# A nanobody against a Bacteroidota anti-sigma factor antagonist

The binder covered a patch of helices and neighbouring loops, part hydrophobic and part polar, on an anti-sigma factor antagonist from Bacteroidota (possibly one domain of the protein). All structures and effects on binding were computational predictions, not measurements.

Target: MGFSVKKEIFEKYTALTIGGSLDSSTAPQFGEEVKQVVTQNPQALVLYVEELSFMSSAGLRMLIFAKQKLGTTASLILVRPQEQLLETLRMTGLIFSVNIVDQYPE

Starting nanobody: QVQLVESGGGLAKPGGSLRLSCVATGTLVSRHIMGWYRQAPGKDRELVAEIMPNGGKDYADSVKGRFTISRDDAKNAVYLQMSDLKSEDTAVYYCNILKIPYGGGKDYEYDYWGQGTRVTVSS

Folding the sequences together gives this model.
């Protein structure tokens, strides 16, 4: 199962659809997309992660970076994360920095 | 208050093995992303291996199949079993915790590091 990331820009948010495994070998590609999105100052960055089976520390560091750059005026939203990713977010405390939803737009 | 103490480094010949240990105090290794990084002279520190709280593991491509990370929750320790060592593995190896601060503060210190243990692989 290969890693994929697809960016779509909408009027009020930018979406990244991510599948496969986000590990040390694939994180640089994800990181470049995140950096591009945050410089555009969107109202939200939406990550569709239903098909994402693993996220390494490199991926999690990019989530922290994204949240810091988005600040309090924009949302970082994760759509349908798998249970293993949810567990990691809870145990690391990052779950308090993101919004988790079953669908977006809601 | 978090401390990480690495041990097990030393001199090895190519093809040899070493086992690195990292014992943590001040926190539970099972609750964090634990990692081994290395830094060779003149190079940036790079990820070698990591283990997620749920047991998931990630490895740098250069060590896959040769190195294994593991965790012992009862001893509050993380290990790196290194096999088939190569001269390119020569570096200082660091234990790492990725700890994300919570609450209202603006604490941006996410990484905790040990002092490192030196591994030298030479013929």
């Amino acid at each position: 199962m290969g890693f994929s990331v697809k960016k779509e820009i909408f009027e009020k948010y930018t979406a990244l659809t991510i599948g496969g495994s986000l590990d040390s070998s694939t994180a640089p590609q994800f990181g470049e997309e995140v950096k591009q999105v945050v410089t555009q100052n969107p109202q939200a960055l939406v990550l569709y992660v239903e098909e994402l089976s693993f996220m390494s520390s490199a991926g999690l560091r990019m989530l922290i970076f994204a949240k810091q750059k988005l600040g309090t005026t924009a949302s970082l939203i994760l759509v349908r994360p798998q249970e293993q990713l949810l567990e990691t977010l809870r145990m690391t405390g990052l779950i308090f920095s993101v919004n988790i939803v079953d669908q977006y737009p809601e | 208050q978090v401390q990480l103490v690495e041990s097990g480094g030393g001199l090895a010949k190519p093809g040899g093995s070493l086992r690195l240990s990292c014992v943590a105090t001040g926190t539970l290794v099972s609750r964090h992303i634990m990692g081994w990084y290395r830094q060779a002279p003149g190079k940036d520190r790079e990820l070698v291996a990591e283990i997620m709280p749920n047991g998931g593991k990630d490895y740098a491509d250069s060590v896959k199949g040769r190195f294994t990370i593991s965790r012992d929750d009862a001893k509050n320790a993380v290990y790196l079993q290194m096999s088939d060592l190569k001269s390119e593995d020569t570096a200082v190896y660091y234990c790492n915790i990725l700890k994300i601060p919570y609450g209202g503060g603006k604490d941006y210190e996410y990484d905790y590091w040990g002092q490192g243990t030196r591994v030298t692989v030479s013929s």

Numbering is sequential along each chain, not an antibody scheme. Each design changed the binder and was compared with its parent, the best design up to that point.

## 1. Position 102

The change was Y to A at position 102, a CDR3 tyrosine with no steady target contact. Predicted binding was essentially unaffected, and the parent stayed. Alanine made no steady contact either, so the ring seemed dispensable here.

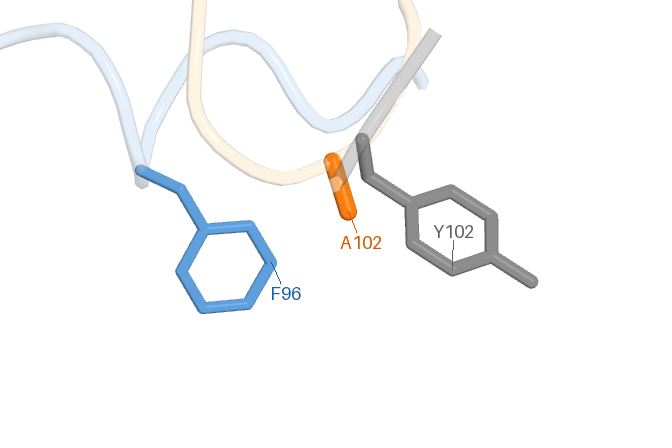
Y to A at position 102 near target F96, with the old side chain gray, the new one orange and the target blue. These views use one predicted model apiece and draw its polar contacts as dashes; a bond that most other predictions lack is treated as absent in the text.

## 2. Position 33

I to H at position 33 replaced a CDR1 residue resting against target S57 and T92. Predicted affinity went down, and the change was dropped. Histidine kept S57 but traded T92 for L60. Despite new contacts elsewhere, a polar ring probably fitted this partly hydrophobic spot less well.

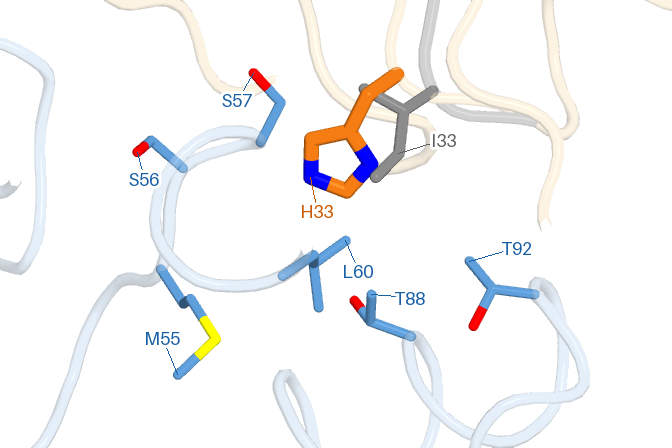
I to H at position 33, with target S57, L60 and T92.

## 3. Positions 52 and 100

M to L at position 52 came with I to L at position 100. The CDR2 methionine lay against target F54, and the CDR3 isoleucine against target I64, T92 and L94. Together, the changes appeared to favor binding in the model, and this became the parent. Both leucines kept those partners, and binder L100 also reached target L60. Better hydrophobic filling was plausible, though neither change was tested alone.

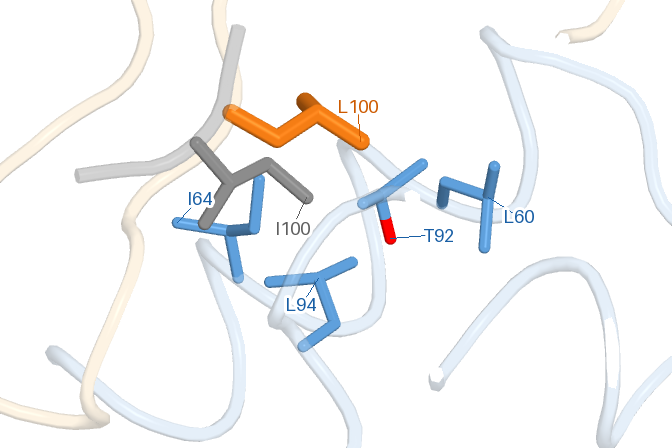
I to L at position 100, with target L60, I64, T92 and L94.

## 4. Position 54

N to P at position 54 removed a CDR2 asparagine that hydrogen-bonded to target T88. Modelled binding improved, and the proline was carried forward. It leaned on target E87 and M91, while the backbone of binder P53 took over bonding to T88 and binder L52 reached target S56. Proline may have stiffened the loop in a useful shape.

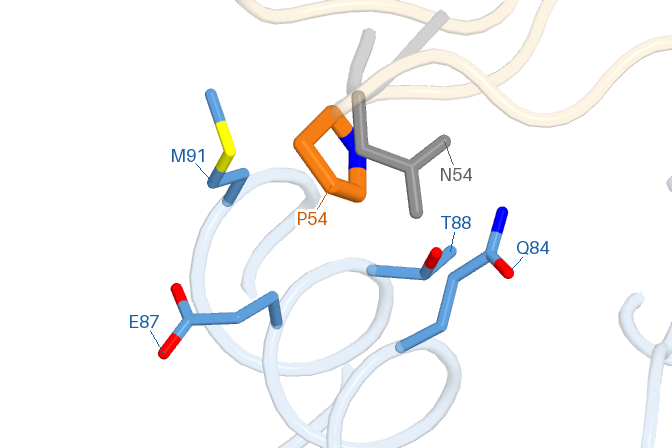
N to P at position 54, with target E87, T88 and M91.

## 5. Positions 58 and 104

D to W at position 58 was paired with G to N at position 104. The CDR2 aspartate hydrogen-bonded to the side chain and backbone of target S24 and lay against D23, F54 and S56, despite sharing D23's charge. The CDR3 glycine's backbone bonded to target S97. The pair was predicted to impair binding and was discarded. Tryptophan bonded to D23 but lost S24, and asparagine lost S97. Either loss could have been responsible.

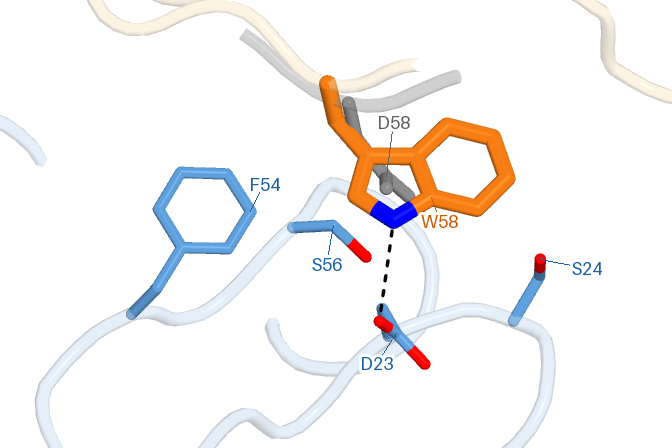
D to W at position 58, with target D23, S24, F54 and S56.

## 6. Positions 30 and 31

S to Q at position 30 and R to K at position 31 changed CDR1 residues that only grazed target M91. Binding was expected to be on par with the parent, which was retained. The replacements also just brushed M91, suggesting peripheral positions.

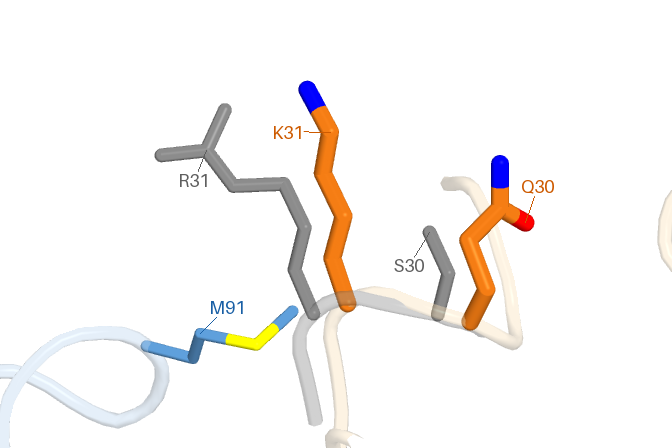
S to Q at position 30 and R to K at position 31, with target M91.

## 7. Positions 33 and 58

I to M at position 33 and D to F at position 58 replaced the residues touching target S57 and T92 and bonding to target S24, respectively. The pair greatly weakened the predicted interaction and was dropped. Methionine, like histidine, swapped T92 for L60, suggesting that shape mattered at position 33. Phenylalanine could not bond to S24, and binder P53 lost its bond to target T88. The changes' separate costs were unknown.

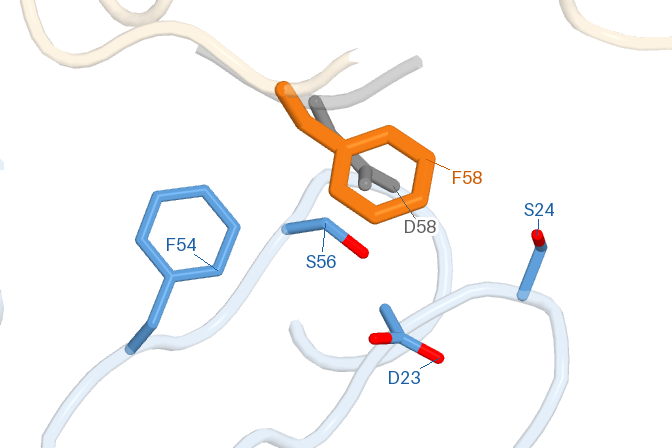
D to F at position 58, with target D23, S24, F54 and S56.

## 8. Positions 54 and 104

P to S at position 54 accompanied G to L at position 104. Proline had rested on target E87 and M91, and glycine had bonded to target S97. Predicted affinity fell, so the parent stayed. Serine touched target Q84 instead, leucine met S97 without a hydrogen bond, and binder P53 lost its bond to target T88. Either loop may have been unsettled.

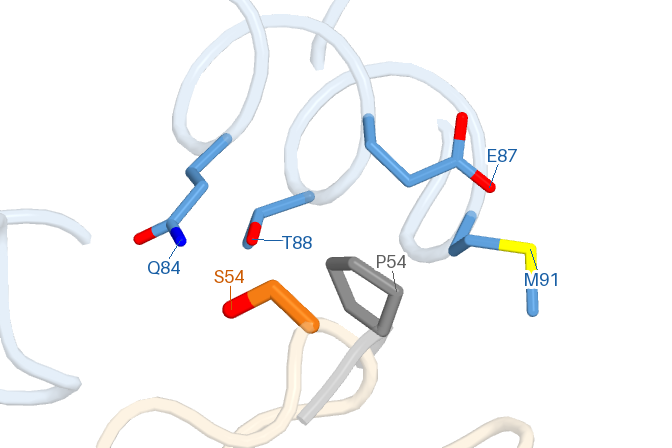
P to S at position 54, with target Q84, E87, T88 and M91.

## 9. Positions 50 and 101

The changes were E to D at position 50 and P to V at position 101. The CDR2 glutamate bonded to the side chain and backbone of target S57, and the CDR3 proline sat against target I64. Together they appeared neutral in the model and were not kept. The shorter aspartate held only S57's side chain, and valine scarcely reached I64. Gains elsewhere, including a bond from binder Y37 to target R61, may have compensated.

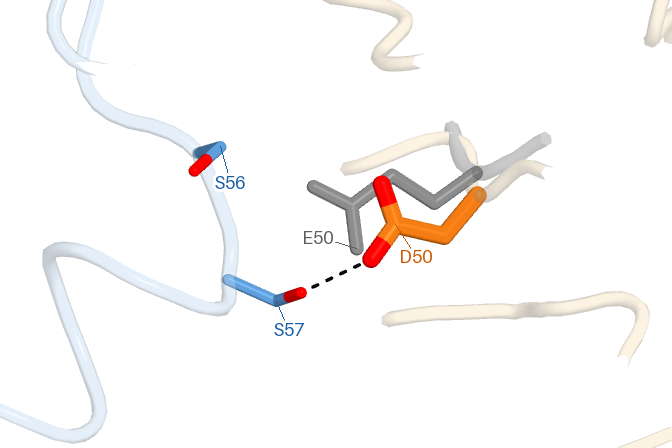
E to D at position 50, with target S56 and S57.

## 10. Positions 58 and 109

D to S at position 58 and E to G at position 109 removed the aspartate bonded to target S24 and a CDR3 glutamate salt-bridged to target R61. Computed binding deteriorated sharply, and both were discarded. Serine made no steady contact, glycine only skimmed target I64 and Q68, and the binder shifted on the target. Losing polar anchors in both loops probably explained this, though their shares were unclear.

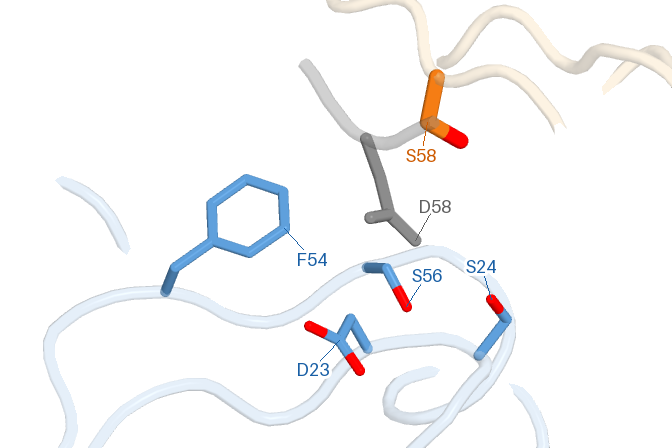
D to S at position 58, with target D23, S24, F54 and S56.

## 11. Position 59

Y to L at position 59 replaced a CDR2 residue in marginal contact with target S24. It had no clear predicted effect on binding, and the parent stayed. Leucine was equally marginal, so the ring probably contributed little.

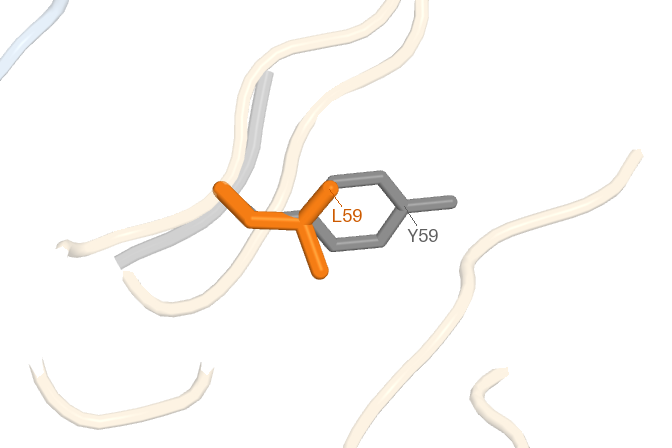
Y to L at position 59, with no target residue close enough to draw.

## 12. Position 58

D to E at position 58 lengthened the acid bonded to target S24. Expected binding matched the parent's, and aspartate was retained. Glutamate preserved the S24 bonds and the contacts with target D23 and F54, suggesting that the carboxylate mattered more than its exact reach.

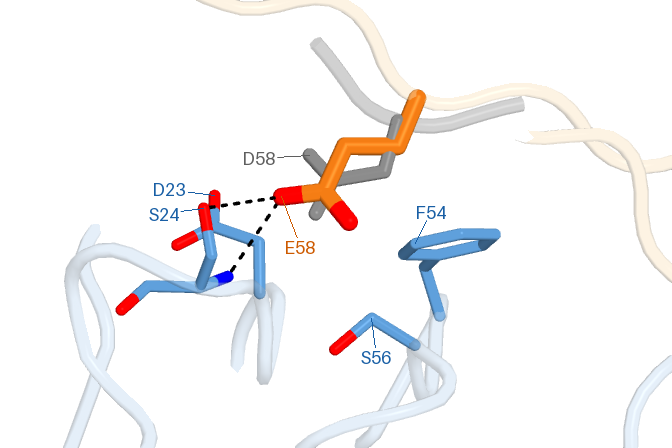
D to E at position 58, with target D23, S24, F54 and S56.

## 13. Position 58

D to P at position 58 replaced the same S24-bonded aspartate. This weakened the modelled interaction and was dropped. Proline touched only target F54. Losing the S24 bonds likely outweighed any relief of repulsion from target D23, although proline could also have strained the backbone.

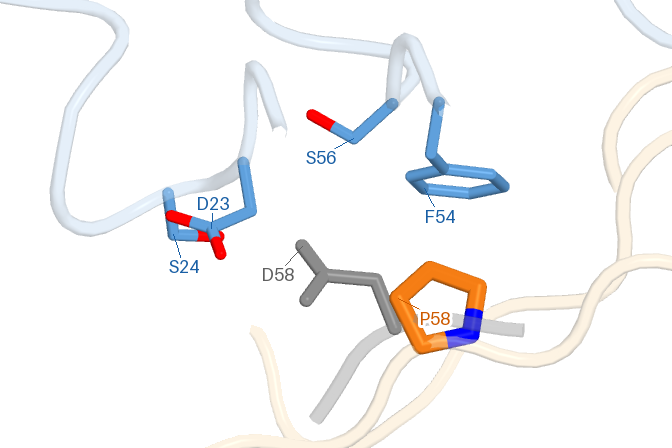
D to P at position 58, with target D23, S24, F54 and S56.

## 14. Position 105

G to R at position 105 changed a CDR3 residue without steady target contact. Predicted affinity stayed about the same, as did the parent. Arginine found no lasting partner and probably faced solvent.

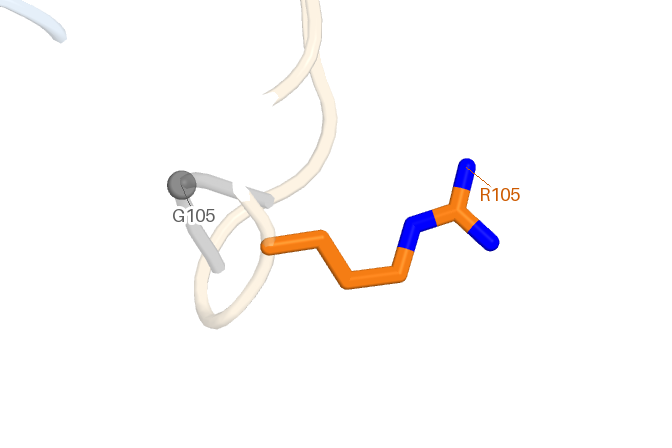
G to R at position 105, with no target residue close enough to draw.

## 15. Positions 31 and 56

R to H at position 31 came with G to N at position 56. Arginine had grazed target M91, and the CDR2 glycine target F54 and Q84. Jointly, they appeared to disfavor binding in the model and were dropped. Histidine remained peripheral, while asparagine pressed on F54 and bonded to Q84. However, binder L52 lost target S56 and binder P53 lost its bond to target T88. CDR2 may have been displaced, but neither change was isolated.

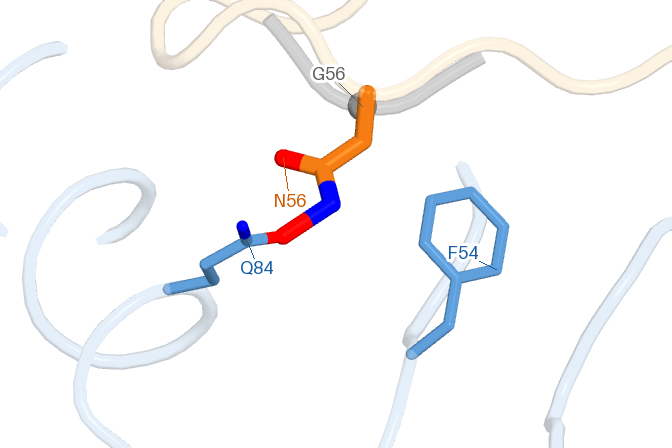
G to N at position 56, with target F54 and Q84.

## 16. Position 111

D to Y at position 111 replaced a CDR3 aspartate salt-bridged to target R61. Predicted binding improved, and this became the parent. Tyrosine hydrogen-bonded to R61, and binder P54 moved from target M91 toward T88. Binder E109 still paired with R61, perhaps making another acid unnecessary. The contacts did not clearly explain the gain, since some packing was lost, including binder L100 against target T92.

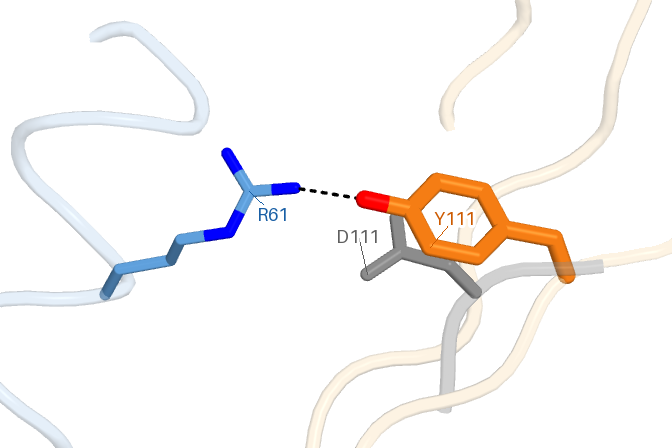
D to Y at position 111, with target R61.

## 17. Position 100

L to G at position 100 removed the side chain nestled against target L60 and I64. Binding was expected to be far weaker, and leucine was retained. Glycine only brushed target T92, and the binder's salt bridge to target R61 and backbone bond to target T88 disappeared. Emptying this hydrophobic site probably loosened the wider interface.

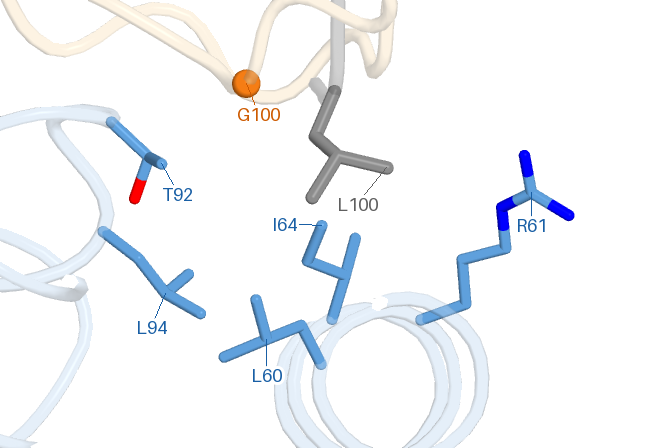
L to G at position 100, with target L60, R61, I64, T92 and L94.

## The final design and what the target wants

Design 16 was the best overall, with a confidently modelled interface and predicted binding far better than the start. It carried leucines at positions 52 and 100, proline at 54 and tyrosine at 111.

Final nanobody: QVQLVESGGGLAKPGGSLRLSCVATGTLVSRHIMGWYRQAPGKDRELVAEILPPGGKDYADSVKGRFTISRDDAKNAVYLQMSDLKSEDTAVYYCNILKLPYGGGKDYEYYYWGQGTRVTVSS

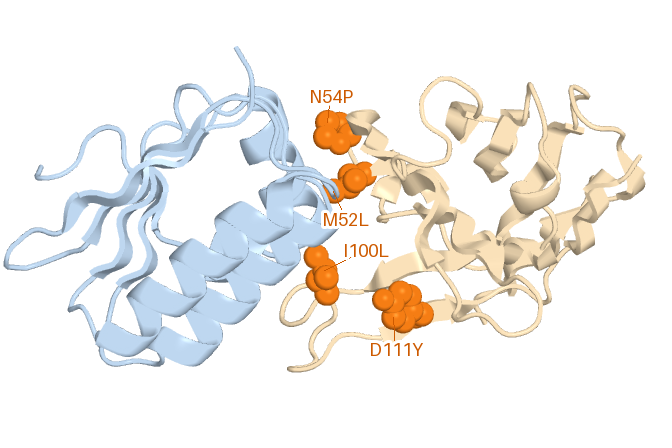
The final complex, with the target pale blue, the binder pale orange and side chains differing from the start as orange spheres.

The predictions favored a hydrophobic side chain such as leucine at binder position 100, against target L60 and I64, and isoleucine at 33, against target S57 and T92. In CDR2 they favored an acid at 58 bonding to target S24, even beside target D23, and proline at 54, with the backbone of binder P53 bonded to target T88. Leucine at 52 covered target F54, and either acid at 50 reached target S57. At target R61, the preferred arrangement combined glutamate at 109 with tyrosine at 111.

Tested substitutions at binder positions 30, 59, 102 and 105 made little predicted difference. The predictions argued against emptying position 100, putting histidine at 33 or giving up the acid at 58. Replacing the glycines at 56 and 104 also looked risky, though that evidence came only from paired changes.